How a small helical binder meets a helix-turn-helix protein

The target is a helix-turn-helix protein from Oscillospiraceae, and the sequence shown may be only one of its domains. Proteins with this fold commonly bind DNA.

The target sequence: MSNKISEENERYMQNLLCNIRLLRLEAGLSVKEMANIVGMEESLLLRLEAGEQADEFDSGHIFRYCHYFHVHPNELFGGWPIRRNAPPEP

The site poses a mixed chemical problem. Target residues I5, Y12, M13, I62, F63 and F77 offer greasy and aromatic surface, which favors hydrophobic partners. Among them are acidic residues (E8, E10, D55, D58), a basic one (R64), and polar or ionizable ones (N9, N74, H67, H72). A binder has to cover the greasy patches without leaving charges badly matched.

The starting binder is a 94-residue helical protein: SLPHLEERAYRLAKKLIKASGREFPSEEAEEEAIRQLARIMEFIVENGLFNPTSTPPDLGEGIWKALEKLGISPSVLDGVNFREIYEAMIELVQ

Modelled complex:
């Protein structure tokens, strides 16, 4: 019940932090620009992109990433490699 | 249908909103946020989108579908910790 489920959930949350960093970099956005788009302090985003879990990272932030990048939550949590699934945009 | 689902979802949604630390312009705005979050949680349960074996990505997809189908803004989730919603949903479906 136990350690395997907890470890898997932690992995999903860490994948989330990795993917938000990759999405920002692929789009060519600064940390300040990205923080404004999703409604967080720049200092918080710097911590998240360094891999730090933070209680201030809220669900509104998560779904704004999904809306802005047109990605499903499943993709953001690392079910699929986001870079391979990014739409080709002009 | 679950006669206790509405009451339990409301209590959990209120707990989540209170824990969020969000400031609201009025008590009415706070109550609306609570009821919108409760409706999201009810929708997820009623449509079989979450069960005790569900994962964080599964919850994410459930919330995503609920926001779309109910026409609720993602801003209802401002300040709300995702792990806390997950734990609340586990409790709700018990």
């Amino acid at each position: 019940m136990s350690n395997k489920i907890s470890e898997e959930n932690e992995r999903y949350m860490q994948n989330l932090l990795c993917n938000i960093r990759l999405l920002r970099l692929e789009a060519g956005l600064s940390v300040k620009e990205m923080a404004n788009i999703v409604g967080m302090e720049e200092s918080l985003l710097l911590r998240l992109e360094a891999g730090e879990q933070a209680d201030e990272f809220d669900s509104g932030h998560i779904f704004r990433y999904c809306h802005y990048f047109h990605v499903h939550p499943n993709e953001l949590f690392g079910g699929w490699p986001i870079r391979r699934n990014a739409p080709p945009e002009p | 249908s679950l006669p206790h689902l509405e009451e339990r979802a409301y209590r959990l949604a209120k707990k989540l909103i209170k824990a969020s630390g969000r400031e609201f312009p009025s008590e009415e705005a706070e109550e609306e946020a609570i009821r919108q979050l409760a409706r999201i949680m009810e929708f997820i349960v009623e449509n079989g989108l979450f069960n005790p074996t569900s994962t964080p990505p599964d919850l994410g997809e459930g919330i995503w579908k609920a926001l779309e189908k109910l026409g609720i803004s993602p801003s209802v989730l401002d300040g709300v910790n995702f792990r806390e919603i997950y734990e609340a949903m586990i409790e709700l479906v018990q």

It meets the target mainly through its third helix, the loop after it, and the start of its fourth helix. W64 and I63 on helix 3 lie against target F63, E61 on the same helix hydrogen-bonds to target H72, and the loop from L77 to V80 runs along target S59, G60 and D58. The structures and the binding effects described here are all computed predictions; nothing was measured.

Each variant is compared with the incumbent, the best design so far.

1. The first variant carries G79L + N81S, both in the loop before helix 4. It is expected to be a much weaker binder, so the starting design stays the incumbent. In that design, the backbone of G79 hydrogen-bonds to target D58, and N81 lightly touches target D55 and S59. For the variant, the model settles on no reliable bound arrangement, so there are no new contacts to compare. Leucine's bulk may not fit where glycine sat, but the two substitutions were not separated.

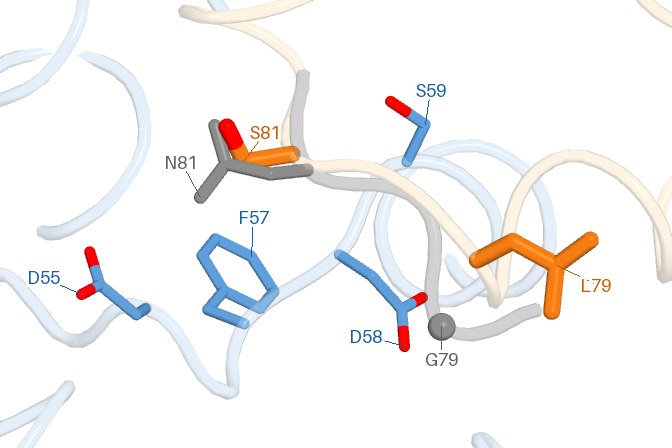
Close-up of N81S and G79L, with the old side chains in gray, the new ones in orange, and target residues D55, F57, D58 and S59 in blue. Each close-up shows one of several predicted models, with close polar atoms joined by dashes; a bond that most other predictions lack is treated as absent in the text.

2. S75T changes a residue in the loop between helices 3 and 4. The predicted effect is neutral, and the incumbent remains. S75 only grazes target R64, and T75 does the same. Binder W64 loses its contact with target H67, with no visible cost. Threonine keeps serine's hydroxyl and adds little bulk, which probably explains the small effect.

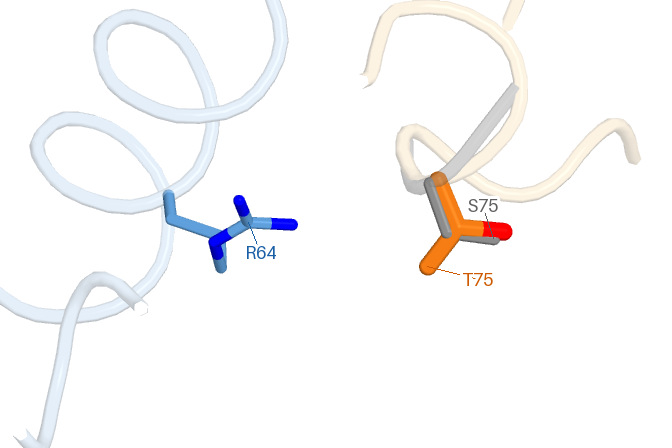
Close-up of S75T with target residue R64.

3. The next variant combines I63E on helix 3 with V80A in the loop before helix 4. The predicted effect is strongly negative, and the incumbent is kept. Binder I63 rests against target F63, while the backbone of V80 hydrogen-bonds with target S59. In the variant the binder adopts a different pose, and neither E63 nor A80 holds a steady contact. A charged glutamate is probably a poor replacement for isoleucine beside an aromatic ring, though the pair cannot be untangled.

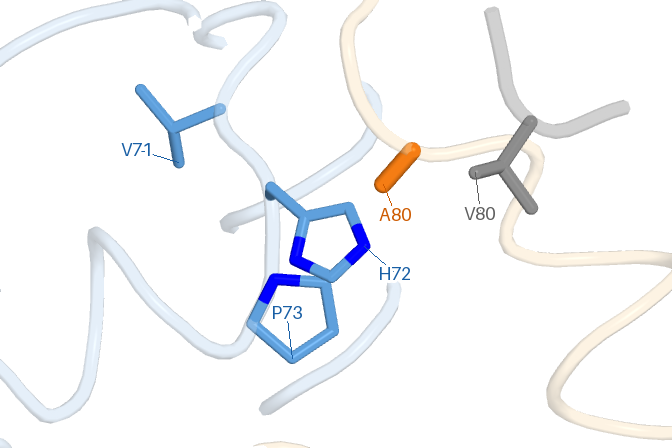
Close-up of V80A, the old binder laid onto the new pose, with target residues V71, H72 and P73.

4. Y86T, on helix 4, is expected to be a weaker binder, so the starting design is still the incumbent. Y86 makes only light contact with target N9, and T86 makes no steady contact at all. The loss of a large aromatic side chain may matter here, but so slight a contact does not fully explain the result.

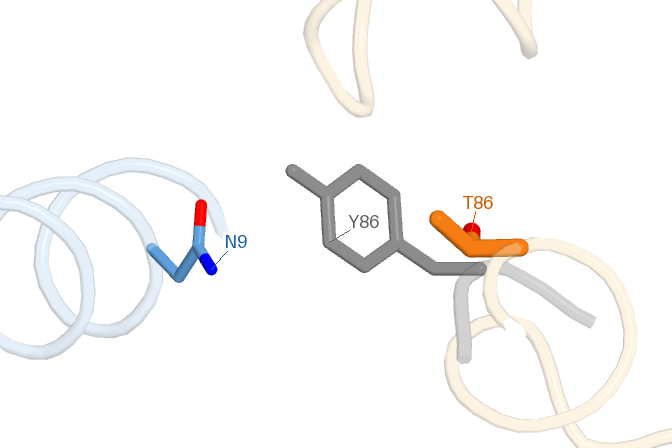
Close-up of Y86T with target residue N9.

5. P57G + E61W alters two positions on helix 3. This variant, too, is predicted to bind less well, and it is set aside. P57 sits against target Y12, N74 and F77; G57 loses Y12 and only brushes the other two. E61 hydrogen-bonds to target H72 and to the backbone of N74, whereas W61 merely lies against H72. Nearby, P56 gains target F77 and Y86 gains N9, but F82 loses F63. Glycine has no side chain with which to cover the greasy surface, a likely contributor, although the share of each substitution is unknown.

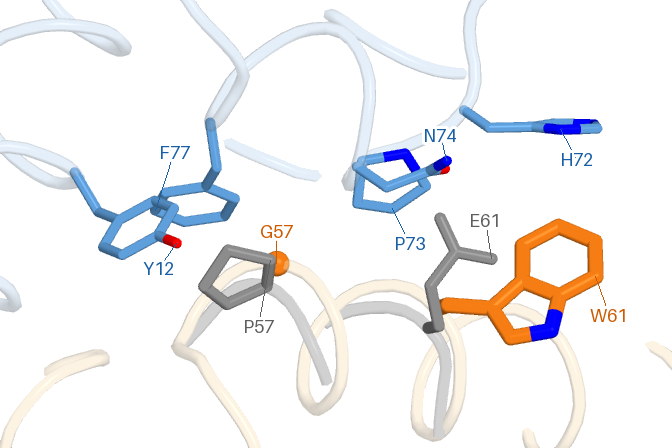
Close-up of E61W and P57G with target residues Y12, H72, P73, N74 and F77.

6. P74L + Y86F pairs a loop substitution with one on helix 4. It is expected to be a much stronger binder and becomes the new incumbent, so both substitutions are carried forward. P74 grazes target G60 and F63; L74 lies firmly against F63 and R64. At position 86, the light touch on target N9 becomes a fuller contact. Leucine's larger greasy side chain probably suits F63, but this variant alone cannot divide the credit.

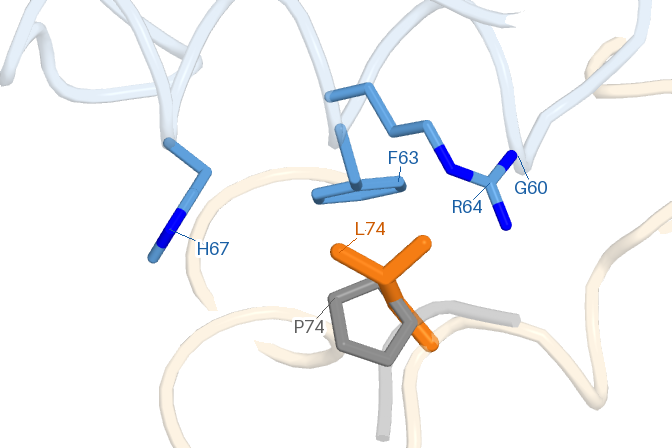
Close-up of P74L with target residues G60, F63, R64 and H67.

7. E61Q, on helix 3, leaves predicted binding about level, and the incumbent holds. In this background, E61 hydrogen-bonds to the side chains of target H72 and N74 and to the backbone of N74. Q61 keeps the bond to the N74 backbone and its contact with N74, but loses the others. Glutamine is similar in size and still polar, so the negative charge seems to add little here.

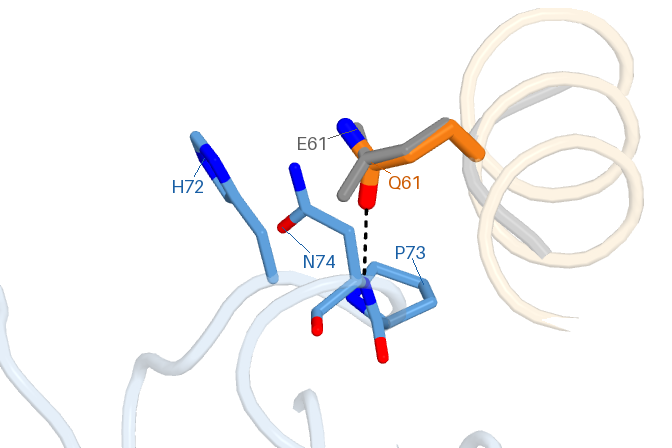
Close-up of E61Q with target residues H72, P73 and N74.

8. With V80L, in the loop before helix 4, no clear change in binding is predicted, and the substitution is not adopted. Both V80 and L80 hydrogen-bond with target S59 through the backbone. That shared feature plausibly explains why the larger side chain makes little difference. Binder F82 does lose its contact with target F63.

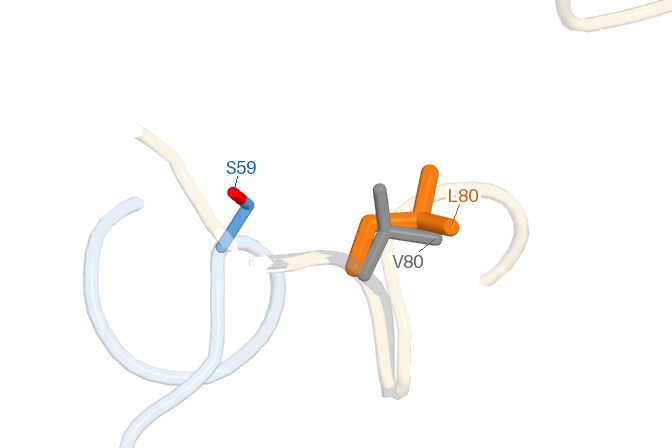
Close-up of V80L with target residue S59.

9. P56F replaces a proline on helix 3. The predicted effect is positive, and F56 joins L74 and F86 in the new incumbent. P56 touches target N9, Y12 and F77. F56 keeps N9 and F77, trades Y12 for M13, and gains a backbone hydrogen bond to N9. The larger hydrophobic side chain probably makes better use of this greasy surface.

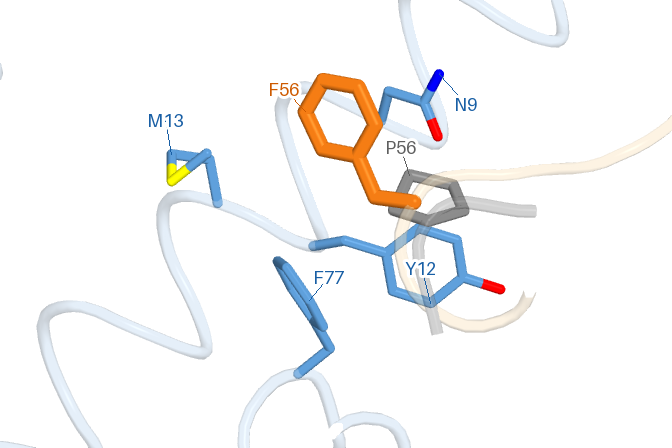
Close-up of P56F with target residues N9, Y12, M13 and F77.

10. R83M, on helix 4, is expected to bind about as well as the incumbent, which stays in place. R83 forms a salt bridge with target E10 and a hydrogen bond to Q53; M83 has no steady contact. Meanwhile F56 gains target Y12 and F86 gains I5. Those new greasy contacts may offset the lost polar ones, or the polar ones may have been worth little.

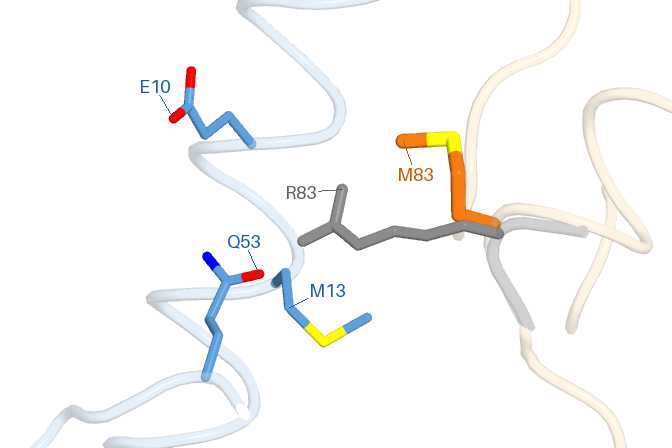
Close-up of R83M with target residues E10, M13 and Q53.

11. F56L revisits the helix 3 position with another hydrophobic residue. Predicted binding is essentially unchanged, so F56 is retained. L56 keeps every listed contact: target N9, M13 and F77, plus the backbone hydrogen bond to N9. This suggests that the position needs greasy bulk more than an aromatic ring.

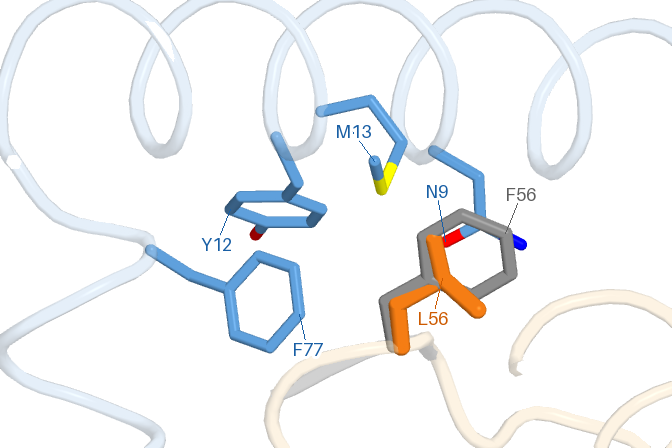
Close-up of F56L with target residues N9, Y12, M13 and F77.

12. G60L + W64V changes two helix 3 positions. The variant is expected to be a far weaker binder, and the incumbent stands. L60 gains contacts with target I62, F63, P73 and F77, where G60 only grazed F63 and P73. V64 keeps F63 but loses C66, H67 and P73. Binder P57 also loses N74, and E61 loses its hydrogen bonds to H72 and the N74 backbone. The bulk added at position 60 may disturb its neighbors, but the smaller side chain at 64 could also contribute.

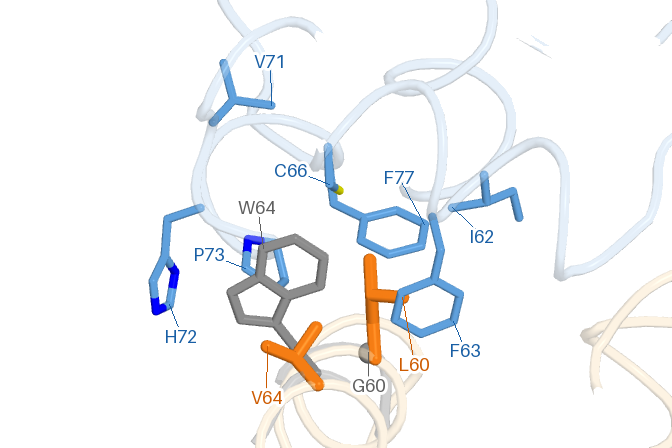
Close-up of W64V and G60L with target residues I62, F63, C66, V71, H72, P73 and F77.

13. D78E lengthens an acidic side chain in the loop before helix 4. The predicted effect is neutral, and D78 stays. D78 forms a salt bridge with target R64 but also sits near the like-charged D58. E78 keeps the salt bridge, lies against R64, and no longer shows the close approach to D58. The preserved negative charge probably accounts for the similar result.

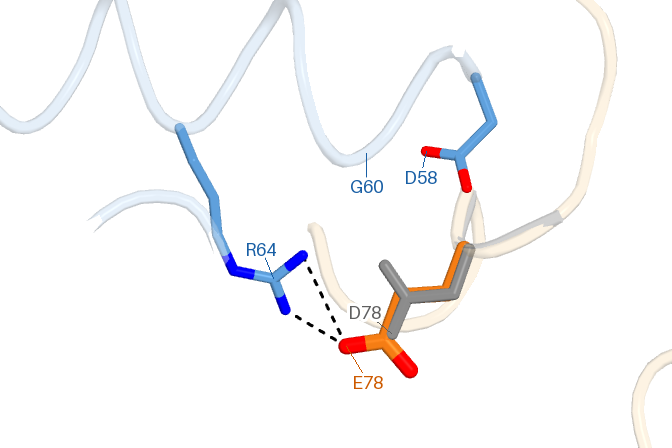
Close-up of D78E with target residues D58, G60 and R64.

14. E61Y, on helix 3, gives no clear predicted gain or loss, and the incumbent is unchanged. E61 hydrogen-bonds to target H72 and the N74 backbone; Y61 loses both bonds but still lies against N74. Elsewhere, W64 gains H72 and L67 gains F63, while F82 loses F63. The tyrosine's bulk and the shifted neighbors may make up for the missing hydrogen bonds.

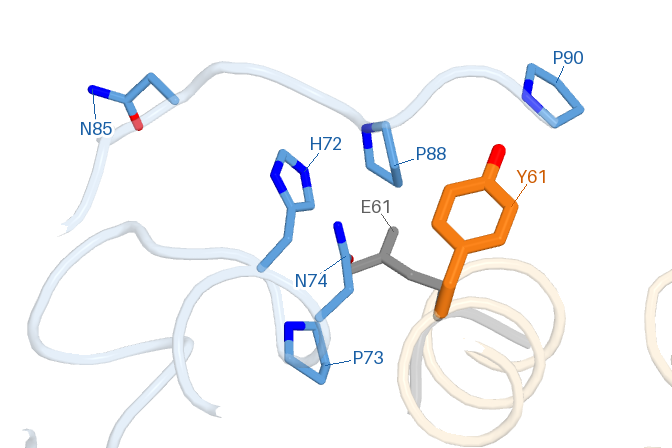
Close-up of E61Y with target residues H72, P73, N74, N85, P88 and P90.

15. L77I + R83Q pairs a loop residue with one on helix 4. Binding is predicted to stay about the same, and neither substitution is kept. I77 preserves the contacts with target S59 and F63 and the backbone hydrogen bond with G60, as expected for a side chain of similar size and greasiness. Q83 loses the salt bridge with E10 and the hydrogen bond to Q53. W64 gains H72 and L67 gains F63, while F82 loses F63.

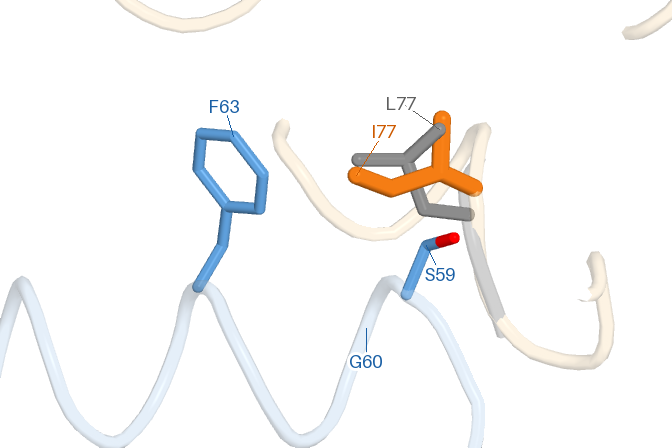
Close-up of L77I with target residues S59, G60 and F63.

16. F86Y restores the original tyrosine on helix 4. It is expected to match the incumbent, which keeps F86. Both side chains lightly touch target I5 and N9. They share an aromatic ring of similar size, so the extra hydroxyl seems to matter little.

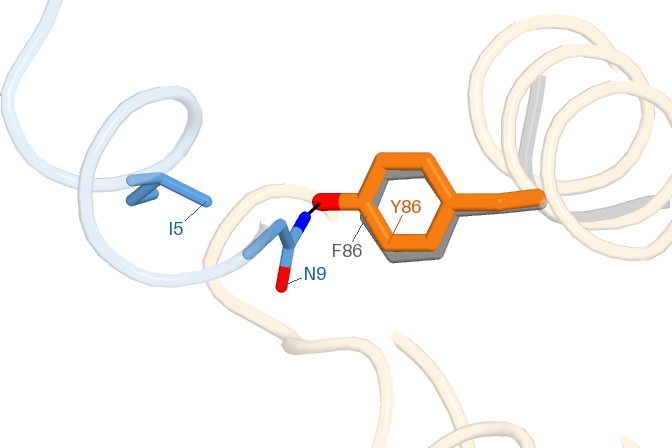
Close-up of F86Y with target residues I5 and N9.

17. W64K + L77Y changes helix 3 and the loop before helix 4. The predicted effect is neutral, and the incumbent is retained. K64 keeps only target P73, losing F63, C66 and H67. Y77 preserves the contacts with S59 and F63 and the backbone hydrogen bond with G60. E61 trades its H72 contacts for P73, F56 gains I5, and F82 exchanges F63 for M13. The contacts do not clearly explain how so large a loss at position 64 is tolerated; the tyrosine may compensate.

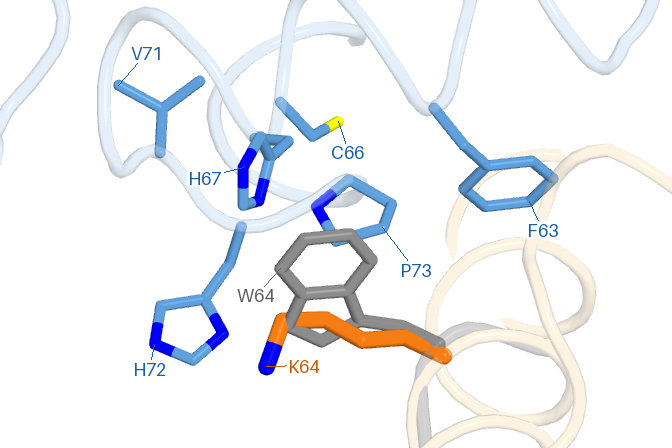
Close-up of W64K with target residues F63, C66, H67, V71, H72 and P73.

The overall best is the P56F variant, which also carries P74L and Y86F. It is predicted to bind much more strongly than the starting design, and its modelled interface is confident.

The final sequence: SLPHLEERAYRLAKKLIKASGREFPSEEAEEEAIRQLARIMEFIVENGLFNPTSTFPDLGEGIWKALEKLGISLSVLDGVNFREIFEAMIELVQ

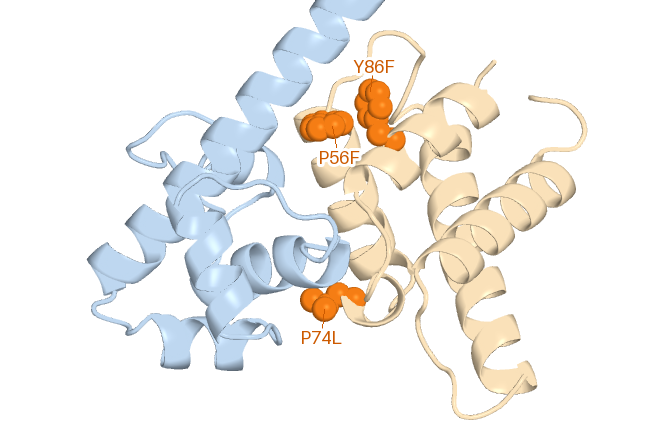
The whole final complex, with the target in pale blue, the binder in pale orange, and the side chains that differ from the start as orange spheres.

What this target wants from a binder, as far as the predictions favor it, is greasy cover on helix 3 and in the loop after it, joined to a well-fitted loop before helix 4. Position 56 favors a bulky hydrophobic side chain, with phenylalanine and leucine about equal. Leucine at 74 is a promising partner for target F63 and R64. It arrived with Y86F, but the later return to tyrosine cost nothing clear, which hints that L74 brought most of that gain. Position 86 favors an aromatic ring over threonine.

Position 77 accepts leucine or isoleucine, and perhaps tyrosine. At 78, an acidic side chain suits target R64. Position 80 works largely through its backbone and tolerates leucine. Positions 61 and 83 are forgiving: their polar bonds can be lost without a clear predicted penalty.

Some cautions rest on paired substitutions and are less certain. It seems wise to avoid a charge at 63, bulk at glycines 60 and 79, and glycine at 57. Tryptophan at 64 makes broad contacts, yet its replacement was tolerated in one pair and not in another, so its importance remains open.